The target is a Cupin 2 conserved barrel domain-containing protein from the Patescibacteria group.

Target sequence: MEKLKFPWGELIIVSTTKELSVGMDIITPGSTPDEPGTYLKKGVAIYYVIDGKGLFQNKPIKRGDLIKIKAGQKMFLKNNSRKNLKILCVYLPPYDDANIGHKNQ

Starting nanobody, numbered sequentially rather than by an antibody scheme: DVQLVESGGGLVNPGGSLRLSCAASGRTVSDLTMGWFRQAPGKEREFVVAIFRRGITADAVSLEGRFTISRDNAKNTVYLQINSLRPEDTAVYYCASKSVTSGGYSMRPENFAYWGQGTLVTVSS

This is the structural model for those sequences.
């Protein structure tokens, strides 16, 4: 599987089809994959916490939690723990950097 | 269409540093996912580092962070800073960009629409 290193950790690209993309974010302690105010312009996303704990929109999340994200909703992850936070990310349509917007807080 | 022209390649000593440039025309570099690839003799073209439209960067896990991409929007140029050069870094280095409509995370060469002609970096042994 293709793996990319980011300042916040690693992304494992699990699958990409015409309809959706599946990636796994491995977020290091103290890190945030996106800036506050990040949102999807269109479509939906699903985050599933595979392992670890952290914050989504400043609310606690832990292993087994499922988060549904609609277009226009802020989607800010933070790993405020001491261990890696592993999240499976599904995007419908497939993740596209051009589909990511930013709102002031 | 995007046109990309690399420059700055040459002969360098091991342990040294080098900065490559990629001048773009036709599109603004901040509107594209821009990347650097390299191809050593007898090997496949491999991903080195990329910068997304939002400015976040990603690099190949195997390269241990010795490669840094940056961009200068005023000059419509991206740069590759290569540090702690090793003989294994000898390759033709290519600047590339994804199309405007192809924004996924994959850094496989087939996901890049526009390519420069390449610039040769030779690290003496």
């Amino acid at each position: 599987m293709e793996k990319l290193k980011f300042p916040w950790g690693e992304l494992i690209i699990v699958s990409t089809t015409k309809e959706l993309s599946v990636g796994m974010d491995i977020i290091t302690p103290g890190s945030t994959p996106d800036e506050p105010g990040t949102y999807l312009k269109k479509g939906v996303a699903i985050y599933y916490v595979i392992d670890g704990k952290g914050l989504f929109q400043n609310k606690p999340i832990k292993r087994g939690d499922l988060i549904k994200i609609k277009a226009g909703q802020k989607m800010f992850l933070k790993n405020n723990s001491r261990k890696n936070l592993k999240i499976l990310c599904v995007y419908l349509p497939p993740y596209d950097d051009a589909n990511i917007g930013h709102k002031n807080q | 269409d995007v046109q990309l022209v690399e420059s700055g390649g040459g002969l360098v000593n091991p342990g040294g540093s080098l900065r490559l440039s990629c001048a773009a025309s036709g599109r603004t570099v901040s509107d594209l996912t821009m990347g650097w690839f390299r191809q050593a003799p007898g090997k496949e073209r491999e991903f080195v580092v990329a910068i997304f439209r939002r400015g976040i960067t990603a690099d190949a896990v195997s390269l241990e962070g010795r490669f840094t991409i940056s961009r200068d929007n005023a000059k419509n140029t991206v740069y590759l800073q290569i540090n702690s050069l090793r003989p294994e870094d000898t390759a033709v280095y290519y600047c590339a960009s994804k199309s405007v409509t192809s924004g996924g995370y994959s850094m496989r060469p087939e996901n890049f629409a526009y390519w420069g002609q390449g610039t040769l970096v030779t690290v003496s042994s």

Nothing here was measured; every structure and every effect on binding is a model's prediction.

Problem. In which direction does F52Y push predicted binding?

Solution. Upward, so this variant becomes the incumbent, the best design so far. In CDR2, Phe52 lies against target Phe6 and Asp97, whereas tyrosine keeps only Phe6. Next door, binder Arg53 trades a backbone hydrogen bond to Asp97 for a salt bridge. That charge pairing may explain the gain, since the new hydroxyl has no evident partner.

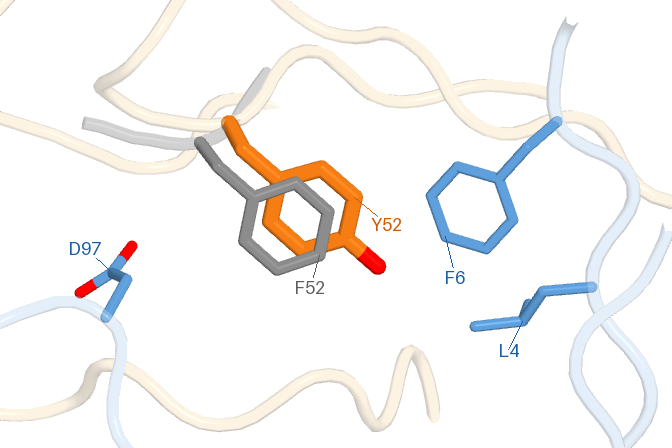
F52Y near target Leu4, Phe6 and Asp97, with the old side chain gray, the new one orange and target residues blue. Each close-up shows one of several predicted models, with close polar atoms joined by dashes; the text counts only contacts that most of the models share.

Problem. Would you keep the R53M+G103L variant or drop it?

Solution. Drop it; predicted binding suffers badly. Methionine cannot form Arg53's salt bridge with target Asp97, though it makes a backbone hydrogen bond there and touches Ala98. In CDR3, Gly103 has a backbone-to-backbone hydrogen bond with Asp97, while leucine lies against target Thr16 and Pro94 instead. Binder Arg54 picks up Asp97, apparently without compensating. Either substitution could be responsible.

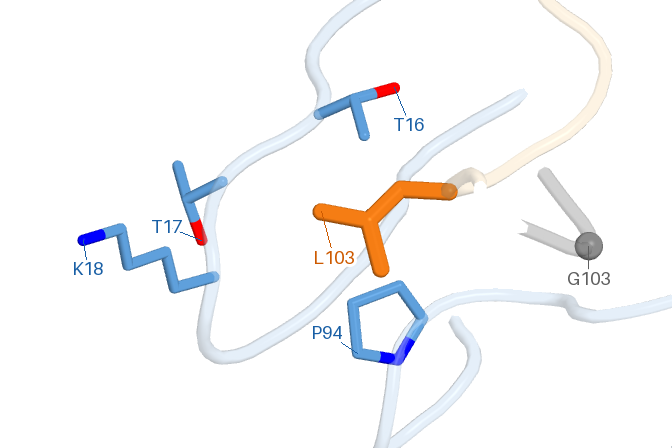
G103L near target Thr16, Thr17, Lys18 and Pro94, with the old binder laid onto the new pose.

Problem. Is R54F likely to make the binder stickier toward the target?

Solution. No, likely less sticky. Arg54 in CDR2 forms a salt bridge with target Asp34 and a hydrogen bond to Tyr95. Phenylalanine can do neither and only grazes Asp97, which suggests that a hydrophobic ring is wasted beside this acidic surface.

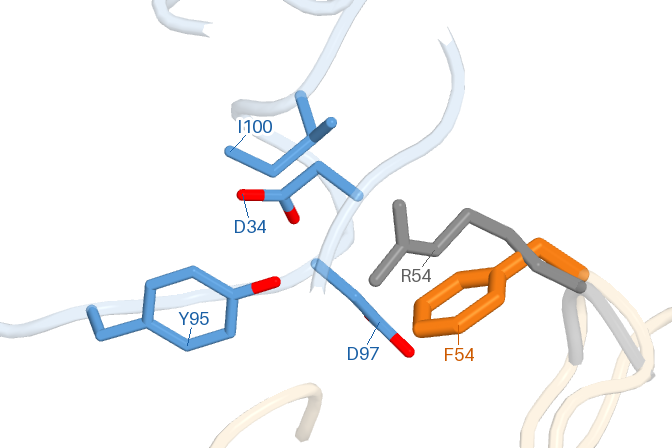
R54F with target Asp34, Tyr95, Asp97 and Ile100.

Problem. Should G103D be considered a gain-of-binding variant?

Solution. No, it is predicted to lose binding. Aspartate retains glycine's backbone bond to target Asp97 and adds one to Asp96, but brings a negative charge close to both. Binder Arg53 loses its salt bridge to Asp97 as Arg54 gains one. Repulsion probably outweighs the added bond.

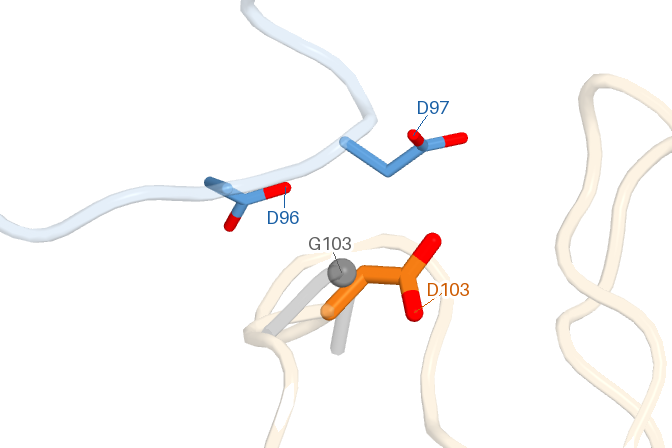
G103D beside target Asp96 and Asp97.

Problem. Would the V100P variant bind the target more weakly than the incumbent, or more strongly?

Solution. More strongly, by prediction, and it becomes the incumbent. Neither valine nor proline at this CDR3 position makes steady contact with the target, yet binder Arg53 gains a salt bridge to target Asp96. Proline restricts the backbone, so it may help indirectly by settling the loop in a useful shape.

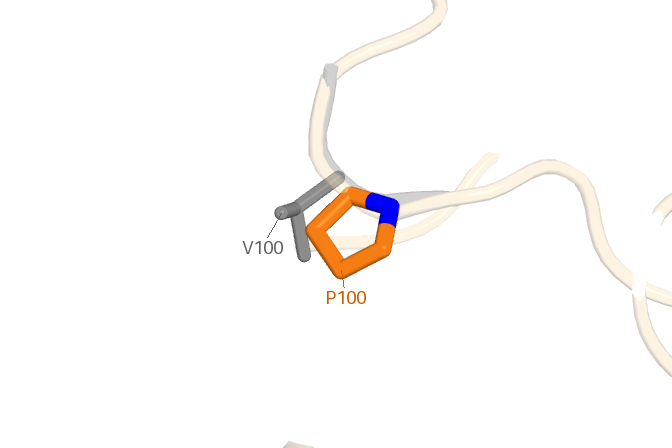
V100P, with no target residue close enough to be drawn.

Problem. With Pro100 in place, does G103D do anything to predicted binding?

Solution. Yes, it weakens it greatly. Gly103 now hydrogen-bonds through its backbone to target Asp96 as well as Asp97, so aspartate adds no bond and still brings like charge near Asp97. Binder Arg53 loses its salt bridges to these residues, although Arg54 gains one to Asp97. The larger penalty may reflect having more to disrupt.

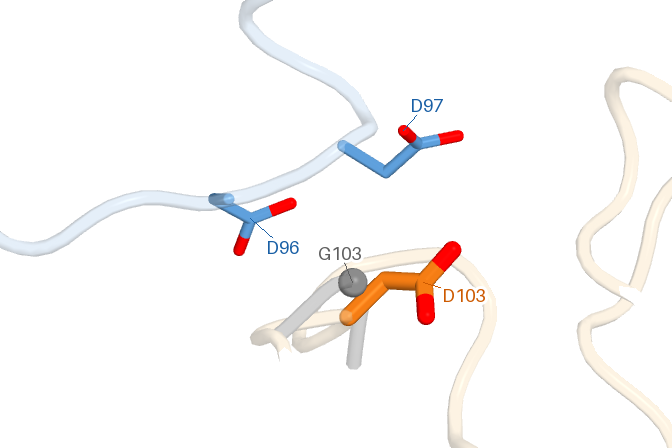
G103D in the Pro100 design, beside target Asp96 and Asp97.

Problem. In which direction does D59P push predicted binding?

Solution. Sharply downward. Asp59 in CDR2 makes a backbone-to-backbone hydrogen bond with Lys5, in a target strand, and proline merely brushes that residue. Binder framework residues Phe47 and Val61 also lose target Leu4 and Lys3, respectively. With no amide hydrogen and little flexibility, proline probably spoils the pairing that aligns this edge of the interface.

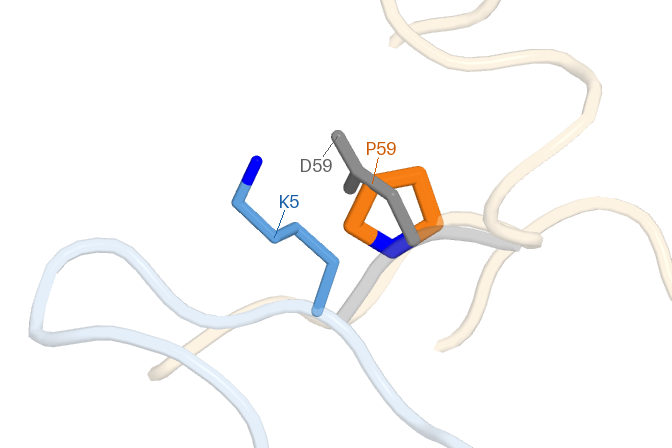
D59P beside target Lys5.

Problem. Would you keep the T101I+Y105G variant or drop it?

Solution. Drop it; computed binding falls steeply. In CDR3, position 101 only skims target Asp96 as either residue. Tyr105, however, rests against target Phe6, Leu11 and Tyr95 and hydrogen-bonds to the last, whereas glycine leaves only faint contacts. Binder Arg53 also loses its salt bridge to Asp96, and Gly103 its backbone bond to Asp97. Uncovering the hydrophobic patch is a plausible cause, but the substitutions are not separated.

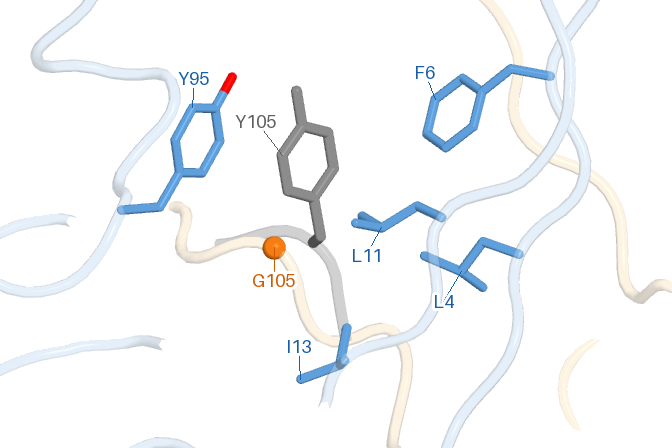
Y105G with target Leu4, Phe6, Leu11, Ile13 and Tyr95.

Problem. Is S106F likely to make the binder stickier toward the target?

Solution. No, likely far less sticky. Ser106 in CDR3 hydrogen-bonds to target Glu2. Phenylalanine instead meets target Tyr95 and Asp97, and the binder shifts its pose. Binder Arg53 and Gly103 lose their bonds to Asp97, and Tyr105 its bond to Tyr95. The bulky ring seems to find new contacts at the expense of the existing arrangement.

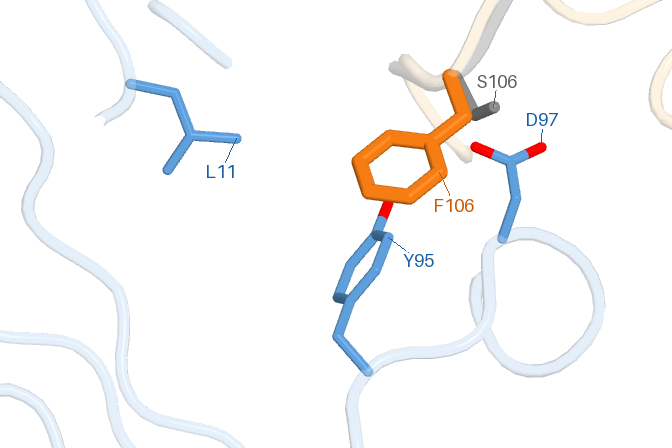
S106F near target Leu11, Tyr95 and Asp97, with the old binder laid onto the new pose.

Problem. Should S102N+Y105P be considered a gain-of-binding variant?

Solution. Yes, it is predicted to gain binding and becomes the incumbent. CDR3 position 102 only grazes target Asp96, before and after. Pro105 gives up tyrosine's contacts with target Phe6 and Tyr95, including the hydrogen bond, but sits against Leu11 and Ile13. Unlike glycine, it offers a nonpolar ring and a stiff backbone, which may suit this patch. Neither substitution can be credited alone.

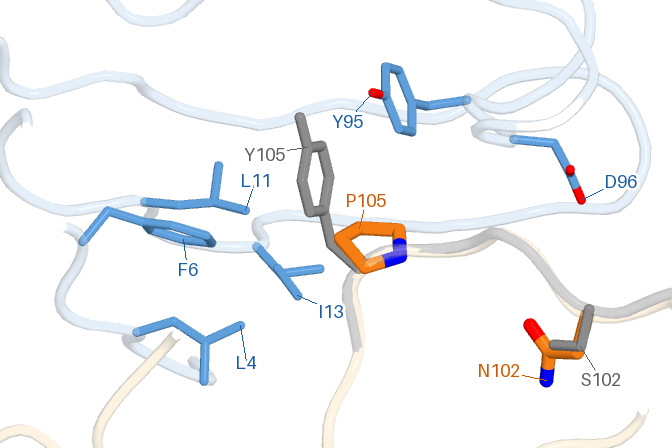
S102N+Y105P with target Leu4, Phe6, Leu11, Ile13, Tyr95 and Asp96.

Problem. Would the Y52F variant bind the target more weakly than the incumbent, or more strongly?

Solution. Probably neither; the predictions are roughly equal, and Tyr52 stays. Both rings lie against target Phe6. The hydroxyl appears dispensable in this design, so its earlier benefit may have depended on the surrounding residues.

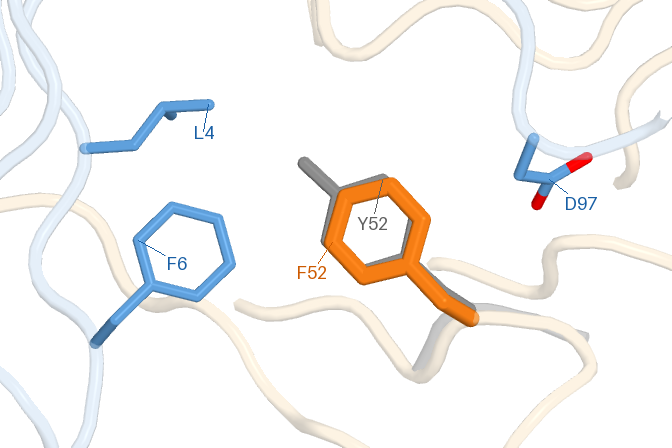
Y52F near target Leu4, Phe6 and Asp97.

Problem. Does G103Y do anything to predicted binding?

Solution. Yes, it weakens it. Tyrosine spreads across target Asp96, Asp97 and Ala98 and keeps glycine's backbone bond to Asp97, but loses that to Asp96. Binder Arg53's salt bridges disappear too. Since a neutral residue also fails here, the position probably needs to stay small, quite apart from charge.

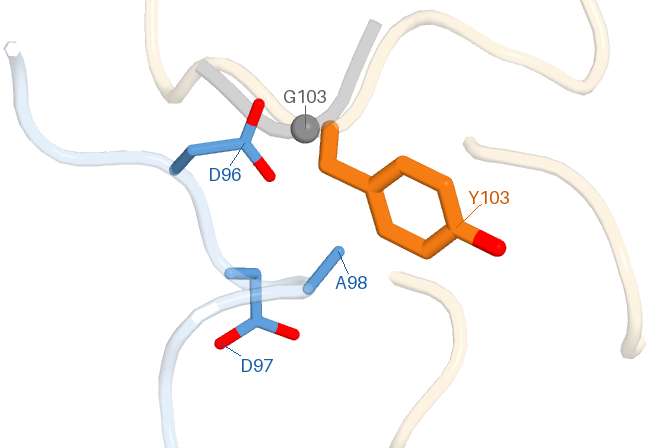
G103Y with target Asp96, Asp97 and Ala98.

Problem. In which direction does R53K push predicted binding?

Solution. Nowhere; it stays about level, and Arg53 is retained. Lysine preserves the salt bridge to target Asp97 but not to Asp96, while binder Arg54 gains one to target Glu35. Either positive side chain seems adequate for this acidic loop.

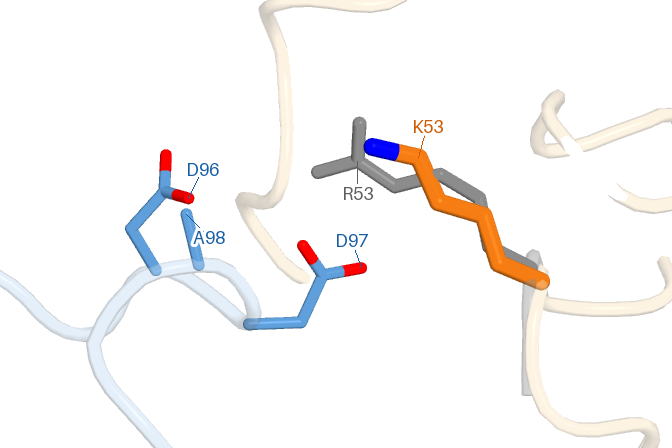
R53K with target Asp96, Asp97 and Ala98.

Problem. Would you keep the M107R variant or drop it?

Solution. Drop it; predicted binding is far worse. Met107 in CDR3 leans on target Leu4 and makes a backbone hydrogen bond to Glu2. With arginine, the binder cannot be placed reliably, so there are no new contacts to interpret. A charge may be poorly tolerated where methionine covers a hydrophobic side chain.

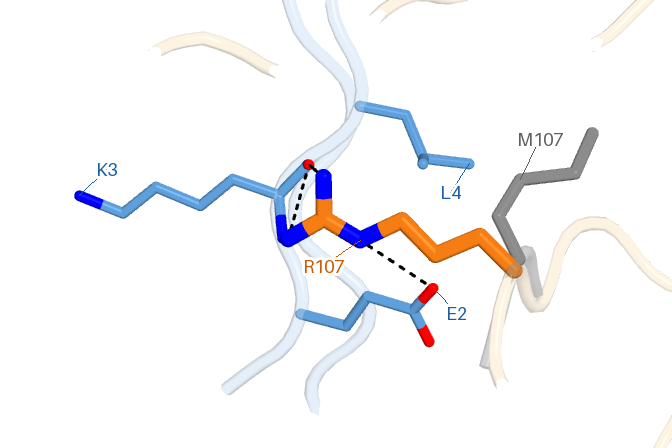
M107R with target Glu2, Lys3 and Leu4.

Problem. Is S106E likely to make the binder stickier toward the target?

Solution. No, likely unchanged, so Ser106 stays. Glutamate gives up serine's hydrogen bond to target Glu2, but touches Ile13 and hydrogen-bonds to Thr16. Binder Arg108 loses its salt bridge to Glu2. Gains and losses seem to cancel, and the position evidently accepts a longer side chain that is flexible and polar.

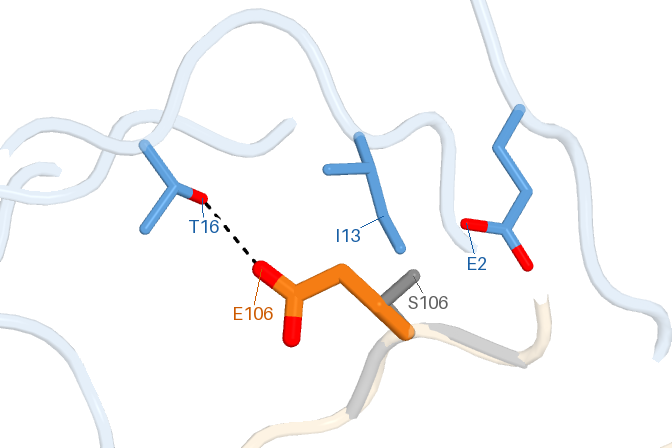
S106E with target Glu2, Ile13 and Thr16.

Problem. Should T57V be considered a gain-of-binding variant?

Solution. No, it is predicted to be neutral, and Thr57 stays. Both residues at this CDR2 position only skim target Lys5, Phe6 and Pro7. Replacing a hydroxyl with a methyl presumably matters little with so little contact.

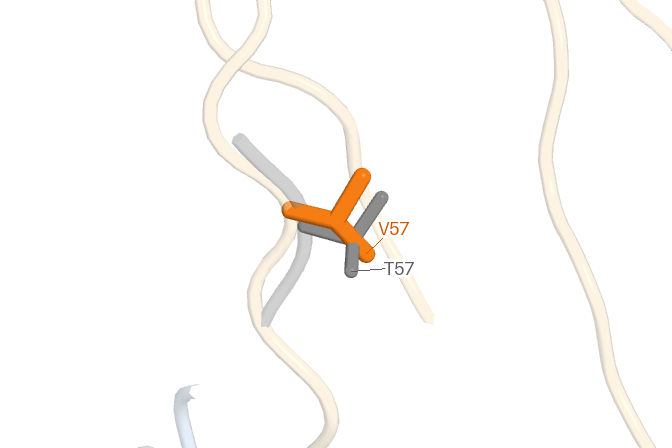
T57V, with no target residue close enough to be drawn.

Problem. Would the Y52L+G104S variant bind the target more weakly than the incumbent, or more strongly?

Solution. Probably neither; predicted binding is similar, and the incumbent stands. Leucine makes lighter contact with target Phe6 than tyrosine does, while CDR3 position 104 brushes target Tyr95 and Asp96 either way. Binder Arg53 loses its salt bridge to Asp96, but Arg54 gains one to target Glu35 and Pro105 reaches Tyr95. These changes may offset one another.

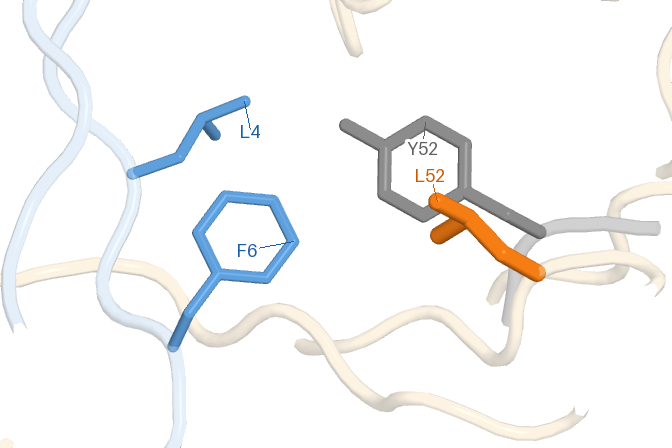
Y52L with target Leu4 and Phe6.

The best design overall carries F52Y+V100P+S102N+Y105P. It is predicted to bind far better than the starting nanobody, with a confidently modelled interface.

Final sequence: DVQLVESGGGLVNPGGSLRLSCAASGRTVSDLTMGWFRQAPGKEREFVVAIYRRGITADAVSLEGRFTISRDNAKNTVYLQINSLRPEDTAVYYCASKSPTNGGPSMRPENFAYWGQGTLVTVSS

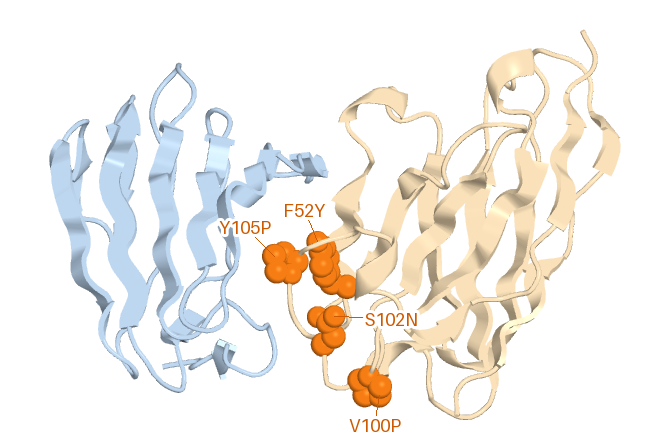
The final complex, with the target pale blue, the binder pale orange and side chains that differ from the start as orange spheres.

The predictions favor a binder that meets the target's acidic loop at Asp96 and Asp97 with a positive side chain at position 53, arginine or lysine, and with Gly103, whose backbone bonds to that loop. Arg54 fares better than phenylalanine, though it has no steady contact in the final model. Proline is favored at binder position 100, perhaps for shaping CDR3.

Against target Leu4, Phe6, Leu11 and Ile13, the predictions favor nonpolar cover from binder Phe47, Ile56, Ala58, Val61, Pro105 and Met107, with tyrosine or phenylalanine at 52. Binder position 59 should keep a backbone able to pair with target Lys5. Binder Ser106 and Arg108 engage target Glu2, though glutamate at 106 does about as well.

The predictions disfavor acidic or bulky residues at binder position 103, proline at 59, phenylalanine at 106 and arginine at 107, and they cast doubt on methionine at 53 and glycine at 105, each tried only alongside another substitution.